Recognition of ribosome hibernation promoting factor by a nanobody

An isoleucine on a β-strand of the target, ribosome hibernation promoting factor from Bdellovibrionota, offered a hydrophobic foothold on a surface rich in polar side chains. The starting nanobody gathered leucine and valine side chains from its CDR2 loop around it. Nothing here was measured: all structures and outcomes were computed predictions.

Target sequence: MTLNISFKHLDPTDAIKNYTSEKSEKLRKYFNGKTAISWNFTVEKANHIAHCHLIGNNMNYFGEATTTDLYASIDLAIDKIETQLRKHKEKIKNHHKQAKETNEEESS

Starting nanobody: EVQLVESGGGLVQPGRSLTLSCAASGFTIEDSVMGWYRQAPGKQRELVALILLDVTLYADSVKGRFTISRDNAKNSIYLQMNSLRPEDTALYYCAKQDPSSGSASVNDMGYWGQGTQVTVSS

Predicted starting complex, target first:
Amino acid sequence: MTLNISFKHLDPTDAIKNYTSEKSEKLRKYFNGKTAISWNFTVEKANHIAHCHLIGNNMNYFGEATTTDLYASIDLAIDKIETQLRKHKEKIKNHHKQAKETNEEESS
Amino acid sequence: EVQLVESGGGLVQPGRSLTLSCAASGFTIEDSVMGWYRQAPGKQRELVALILLDVTLYADSVKGRFTISRDNAKNSIYLQMNSLRPEDTALYYCAKQDPSSGSASVNDMGYWGQGTQVTVSS
């Protein structure tokens, strides 16, 4: 997994970088190959904005959240990406289940 | 202001090659999801290729023939199209993903160029 973290209008800290890397690592279980993830963090007044772009398994995902707490924004952006990943995984799973049920009926 | 300007399209014979260019301004492409889409007459716009950092993504119909690349110093992306076929005939668009879209589909990009025409004909 190739990870990029960019900061605009706020100072980088090891705490934010480590938290972001740790949360990003939890997404690895959805992928079987080269994966790139890019985070962009910015602050506008009280708004802490987290943008996340992810490409893997020939698919593209994005999550964005804005709150008053950057760590909360990171969590929410991750949740949005995981929701997309789960929906895609369930769509493939349901397709295989439908095909399996059809084949079993025809065989019976 | 985000601007995307495509160039390099033209009329070519089947089996030949073309290189498309997209000059970007108003943002840094290095951290962005950038890509190429195409729209043939009477068809919906479809994904051709995407790039983010060191990872690329291709439509099945172009894998092995087309290569997307990025030049961060020129703030540009390119599409090298080899072994062109008549079915590659389309208007080719450069695109940048809007961070709020969350997907690589046509409806979820957010910023588009005007397009450059590629016509593959005998």

Residues are numbered sequentially along each chain, not by an antibody scheme. That isoleucine, target I55, was touched by binder L50, L52, V55 and L57. Binder D54 hydrogen-bonded to target T2, the backbone of binder Y58 bonded to target N58, and binder V33 in CDR1 rested on target H53. Each candidate was made from, and compared with, the best design so far, called the current lead.

1. The predicted outcome of V55->A for engagement of the target was an improvement. In CDR2, the valine had lain against target K34, T35, A36 and I55. Alanine kept all but K34, while binder L57 lost contact with target I55. A gain despite reduced contact suggested that the branched valine had been slightly too bulky. This candidate became the current lead.

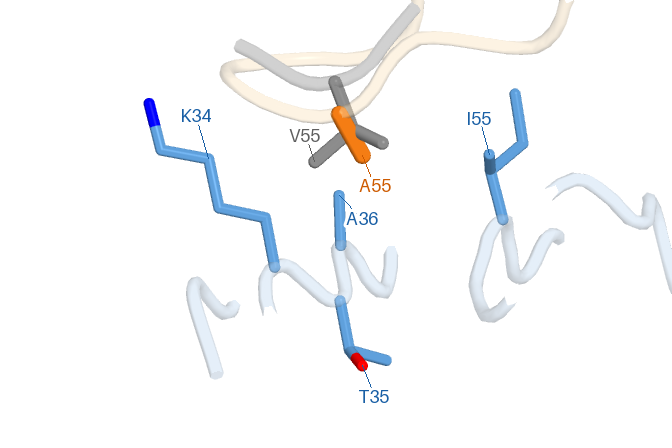
Binder V55->A beside target K34, T35, A36 and I55, with the old side chain gray, the new one orange and target residues blue. In every panel, a dashed line is a polar contact in that particular model; the description keeps to bonds found in a majority of the models.

2. The CDR2 mutation D54->S greatly weakened predicted binding. Serine still hydrogen-bonded to target T2, as aspartate had, but the nanobody shifted and binder D31 lost a hydrogen bond to target N4. The charge or longer reach of aspartate may have helped to set the loop's position. The mutation was dropped.

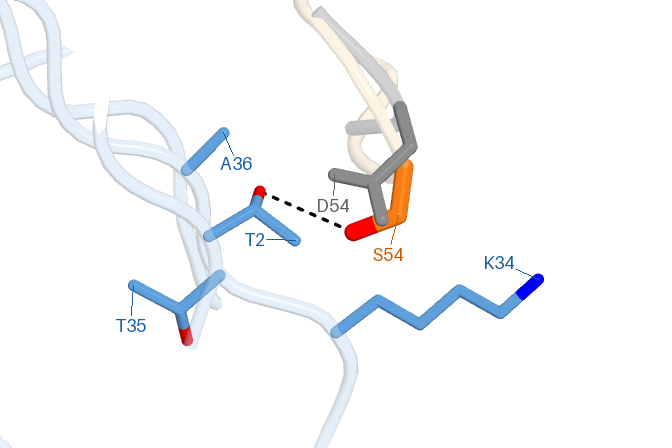
Binder D54->S with target T2, K34, T35 and A36.

3. Modelling placed the CDR3 pair Q97->E and V106->E above the current lead. Glutamine 97 had leaned on target H53 and hydrogen-bonded to it; glutamate did both and also bonded to target H51. Binder position 106, previously without a steady partner, now bonded to target N60. Carboxylates accept hydrogen bonds well from histidine and asparagine, which plausibly explained the gain, though neither mutation was tested alone. Elsewhere, binder L52 exchanged target H53 and I55 for I37, binder L53 reached target L3, binder P99 met target N40, and binder D31 gave up a hydrogen bond to target N4. Both mutations were carried forward alongside A55.

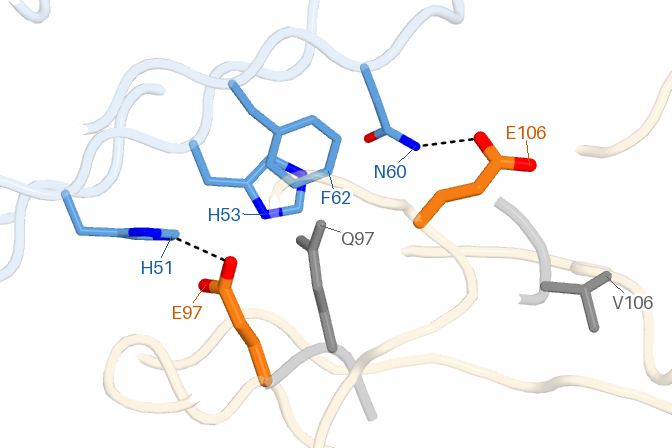
Binder Q97->E and V106->E with target H51, H53, N60 and F62.

4. The binding prediction for E97->Q with G102->T was a large loss. The nanobody took a different pose, in which residue 97 left target H51 and H53 to bond with target T2 and the backbone of T35. Binder residue 102, which had grazed target E64, now grazed E25 and R28. Removing the carboxylate may have released CDR3 from the histidines, but replacing a flexible glycine could also have reshaped the loop. Neither mutation was kept.

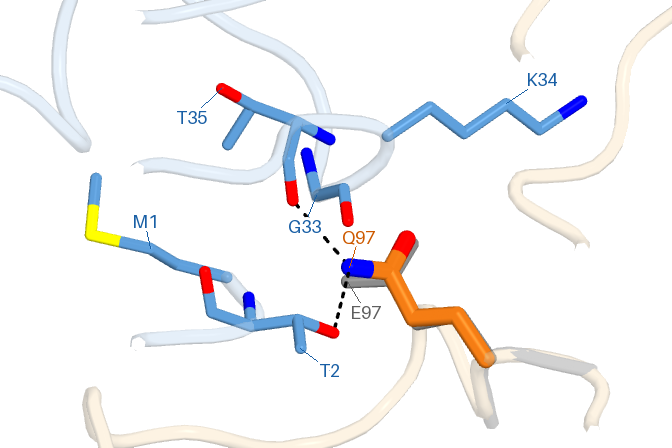
Binder E97->Q near target T2, K34 and T35, with the old binder laid onto the new pose.

5. With T56->P, the binder was predicted to hold the target far less tightly. This CDR2 threonine had only brushed target I55 and N58; proline brushed target H53, I55 and N60 from a different pose. Since there was little direct contact to lose, proline's restricted backbone probably disturbed the neighbouring residues. The current lead stood.

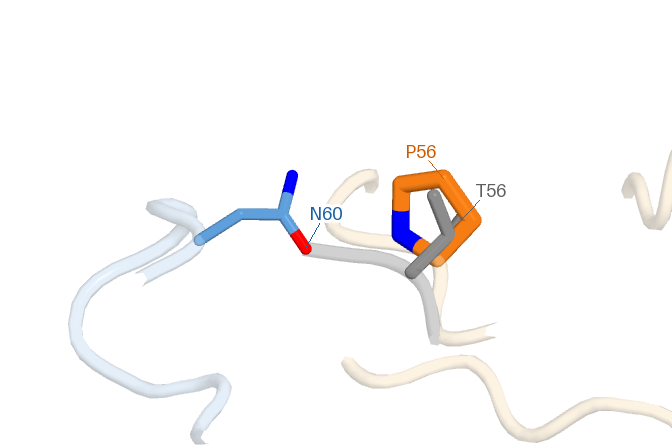
Binder T56->P near target N60, with the old binder laid onto the new pose.

6. When N107->P was introduced into CDR3, predicted binding stayed about the same. Asparagine had made no steady contact, whereas proline lay against target H53 and F62. Binder L52 regained target I55 and binder P99 made a backbone hydrogen bond to target H51, but binder E106 lost its bond to target N60. Gains and losses apparently cancelled, and the mutation was not adopted.

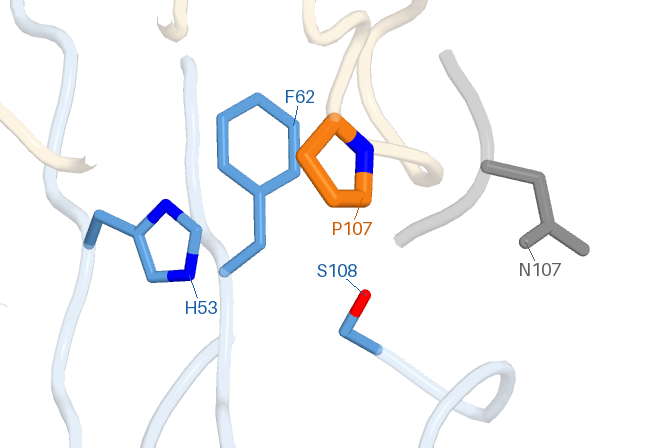
Binder N107->P near target H53 and F62, with the old binder laid onto the new pose.

7. The computed outcome of D54->K with A104->S was a large loss. In a different pose, binder residue 54 left target T2 to lie against target N58 and make a backbone hydrogen bond to it. CDR3 residue 104 traded a light touch on target F62 for a bond to target E25. Charge reversal at an already sensitive position was a plausible cause, though the serine could have contributed. Both were discarded.

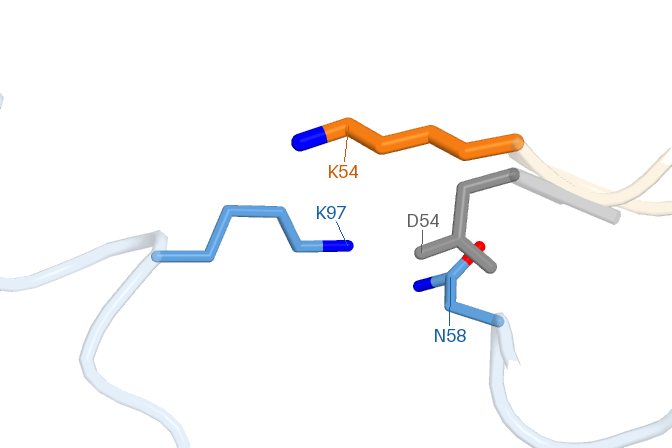
Binder D54->K near target N58 and K97, with the old binder laid onto the new pose.

8. Together, A55->D in CDR2 and P99->L in CDR3 sharply weakened predicted binding. Alanine had fitted against target T35, A36 and I55, and proline against target N40 and H51, but this candidate could not be placed reliably. Burying a carboxylate among small and nonpolar side chains would probably be costly, although without a dependable structure the blame could not be divided. The current lead remained.

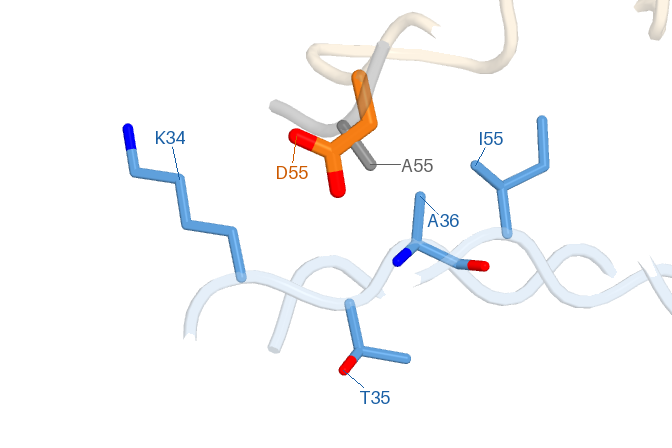
Binder A55->D with target K34, T35, A36 and I55.

9. The prediction put P99->W with E106->I below the current lead. Tryptophan kept proline's contacts with target N40 and H51, extended to K8 and T42, and hydrogen-bonded to N40. Isoleucine replaced the bond to target N60 with packing against it and target H53. The broader contact did not explain the decline, which may have reflected the loss of proline's rigidity or of the glutamate's bond. Neither mutation was retained.

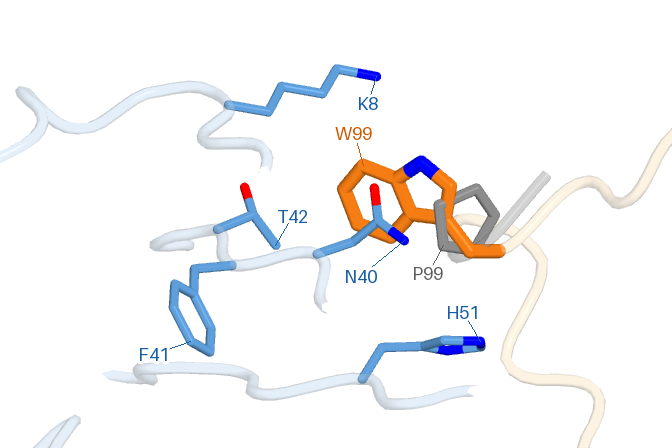
Binder P99->W with target K8, N40, T42 and H51.

10. The binding prediction for the reversion A55->V was a large loss. Alanine had sat against target T35, A36 and I55, whereas valine met target T2 and A36 in a different pose. This agreed with the first candidate and supported the inference that the position had little spare room. Alanine stayed.

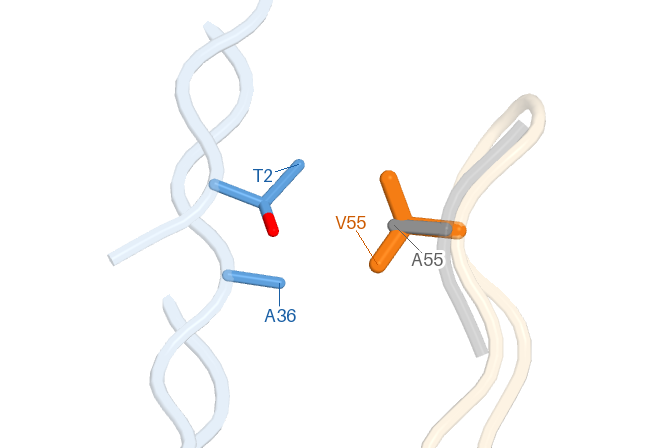
Binder A55->V near target T2 and A36, with the old binder laid onto the new pose.

11. With P99->A and A104->V, modelled binding was much weaker. The pose changed, and binder residue 99 left target N40 and H51 without finding a steady partner. Residue 104, once in faint contact with target F62, formed backbone-to-backbone hydrogen bonds with target E64 and T66 and rested on A65 and K80. These new contacts apparently did not make up for the lost arrangement, and the pair was set aside.

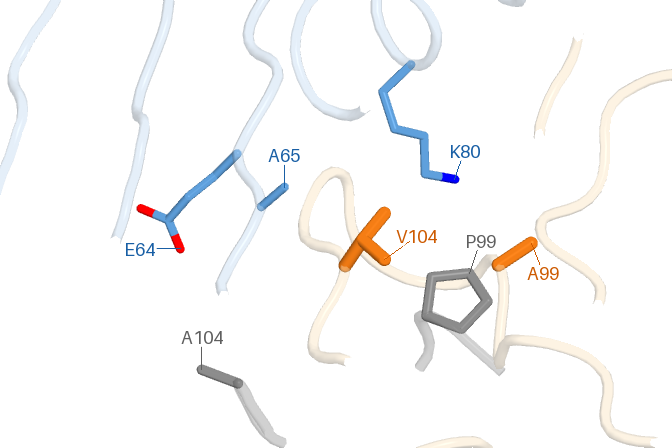
Binder A104->V and P99->A with target E64, A65 and K80, the old binder laid onto the new pose.

12. When S103->R was introduced, expected binding was essentially unchanged. The CDR3 serine had skimmed target H51, and arginine only skimmed target E64, with no evident salt bridge despite their opposite charges. Binder L52 regained target I55, while binder D54 lost its packing against target T2. Position 103 seemed peripheral, and the current lead kept its serine.

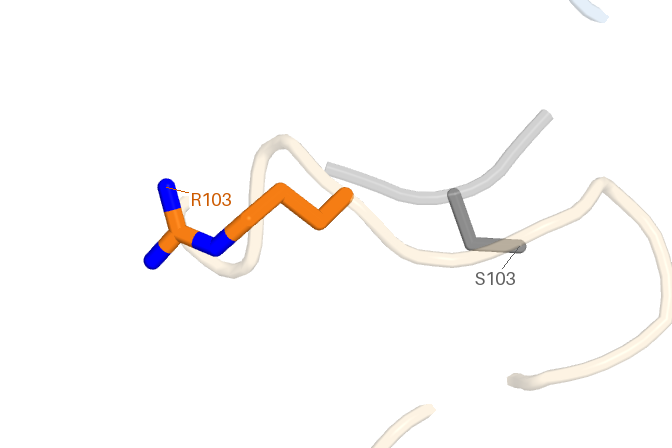
Binder S103->R, with the old binder laid onto the new pose and no target residue near enough to draw.

13. The predicted outcome of L57->Y was a loss. At this CDR2 position both side chains lay along target N58, M59 and N60, so the aromatic ring found no new partner. Binder D54 also stopped packing against target T2. The larger residue may have nudged the loop, but the contacts offered little further explanation. Leucine was retained.

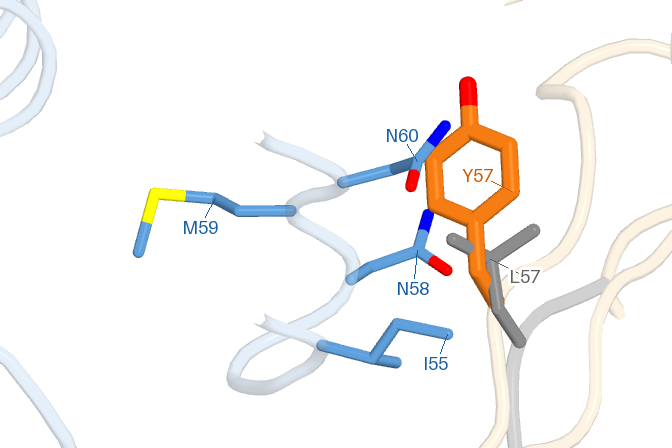
Binder L57->Y with target I55, N58, M59 and N60.

14. The CDR3 mutations E97->Q and A104->V greatly weakened computed binding. Glutamate had bonded to target H51 and H53, and alanine had just reached target F62; with both replaced, no trustworthy pose emerged. Both candidates that restored glutamine had now fared badly, consistent with a role for the carboxylate, but each carried a second mutation. The current lead was unchanged.

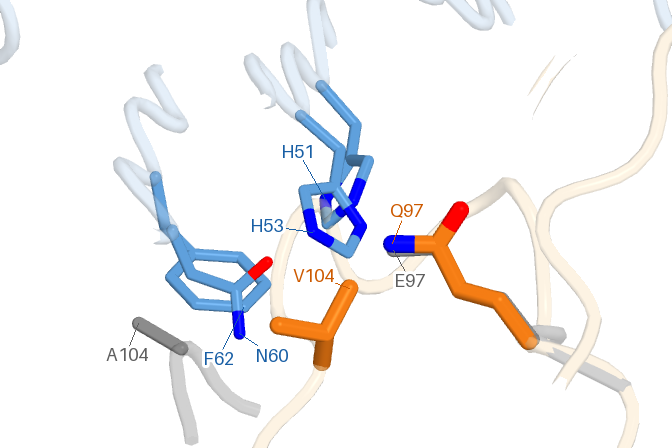
Binder E97->Q and A104->V with target H51, H53, N60 and F62, the variant laid onto the earlier design's pose.

15. Modelling placed P99->R far below the current lead. Arginine touched and hydrogen-bonded to target N40 but gave up proline's contact with target H51. Binder E106 lost its bond to target N60, and binder L53 and D54 lost packing against target L3 and T2, respectively. One local bond seemed a poor exchange for loosening both loops, and proline stayed.

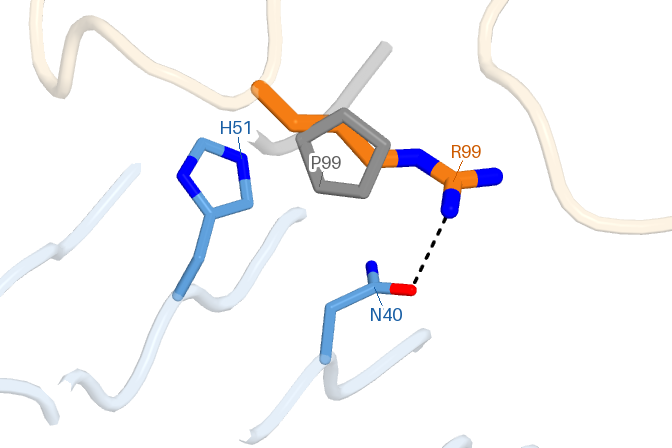
Binder P99->R with target N40 and H51.

16. The binding prediction for L53->P with T56->R was a large loss. In CDR2, leucine had covered target T2, L3 and A36, while threonine lay at the fringe of target I55 and N58. The candidate had no reliable placement. Proline may have removed useful packing and distorted the backbone, but its effect could not be separated from that of the bulky arginine. Both were dropped.

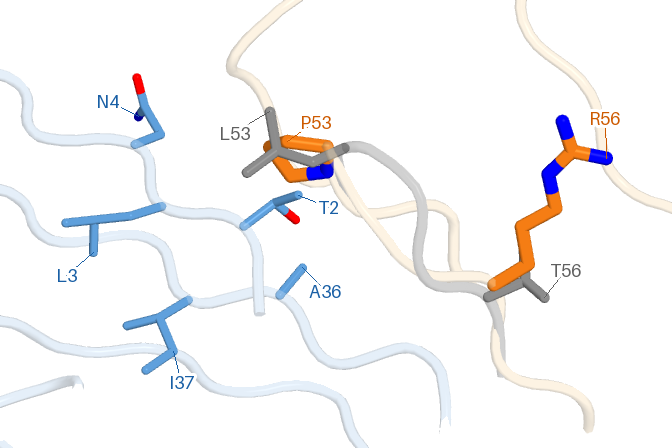
Binder L53->P and T56->R with target T2, L3, N4 and A36, the variant laid onto the earlier design's pose.

17. With P99->A alone, the binder was expected to bind far less tightly. The pose shifted, and residue 99 left target N40 and H51 for a glancing contact with target K34. As with arginine, binder E106 lost its bond to target N60, and binder L53 and D54 lost packing near the target's N-terminus. Losses with both a long and a short replacement suggested that proline's ring held CDR3 in shape. The mutation was not kept.

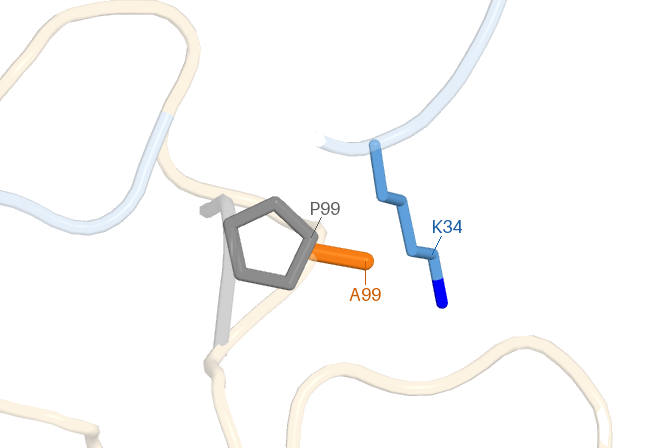
Binder P99->A near target K34, with the old binder laid onto the new pose.

18. When A55->N was introduced, predicted binding weakened greatly. Asparagine touched target K34 and I55 and hydrogen-bonded to their backbones, but it gave up alanine's contacts with target T35 and A36. Binder E106 also lost its bond to target N60. A compact fit appeared to matter more here than added hydrogen bonds, and alanine remained.

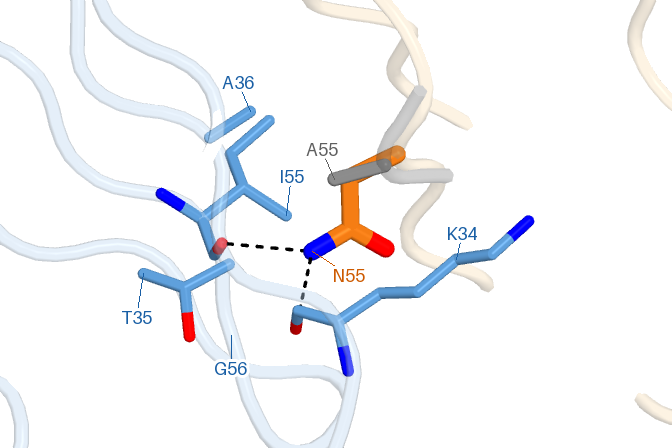
Binder A55->N with target K34, T35, A36 and I55.

19. The computed outcome of A55->V with P99->A was a large loss. Valine kept the contacts with target T35, A36 and I55 and added K34, while residue 99 still met target N40 and H51. Binder L52 and L57 regained target I55, but binder D54 lost packing against target T2 and binder E106 its bond to target N60. These modest changes did not explain the size of the loss, although each mutation had also fared badly alone. Neither was adopted.

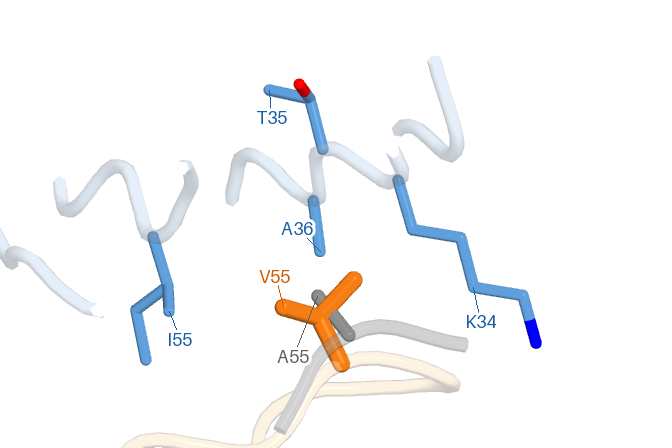
Binder A55->V with target K34, T35, A36 and I55.

The best design overall was candidate 3, which carried V55->A, Q97->E and V106->E. Its predicted binding was far better than that of the starting nanobody, and its interface was modelled with moderate confidence.

Final nanobody: EVQLVESGGGLVQPGRSLTLSCAASGFTIEDSVMGWYRQAPGKQRELVALILLDATLYADSVKGRFTISRDNAKNSIYLQMNSLRPEDTALYYCAKEDPSSGSASENDMGYWGQGTQVTVSS

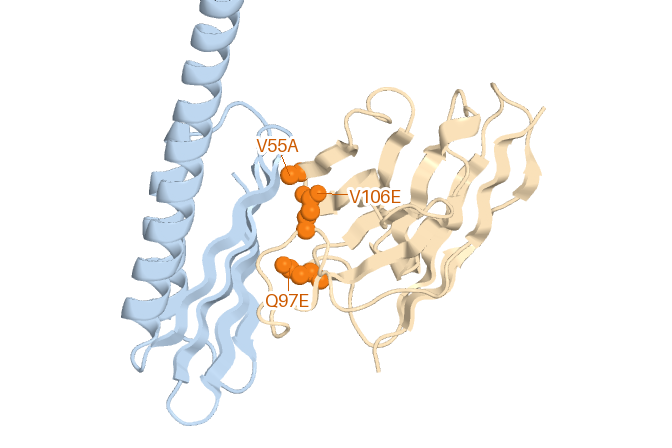
The final complex, with the target pale blue, the binder pale orange and the side chains that differ from the start as orange spheres.

The predictions favored a compact, largely aliphatic CDR2 laid across the target's strands. Binder position 55 did best with alanine against target T35, A36 and I55; valine and asparagine both did worse. Aspartate was preferred to serine at binder position 54, facing target T2, and leucine to tyrosine at position 57, along target N58 to N60. Binder V33, L50, L52 and L53 supplied further packing, and binder D31 and Y58 made backbone hydrogen bonds to target N4 and N58, though none of these was varied alone.

In CDR3, the predictions favored proline at 99 against target N40 and H51, together with glutamates at 97, facing target H51 and H53, and at 106, facing target N60. The glutamates earned their credit as a pair, and one candidate lost the bond from 106 without a net cost. Binder positions 103 and 107 each tolerated a substitution without benefit. The changes to avoid, on these predictions, were enlarging binder residue 55, placing proline at 56 and replacing P99, even when the new side chain offered an extra hydrogen bond.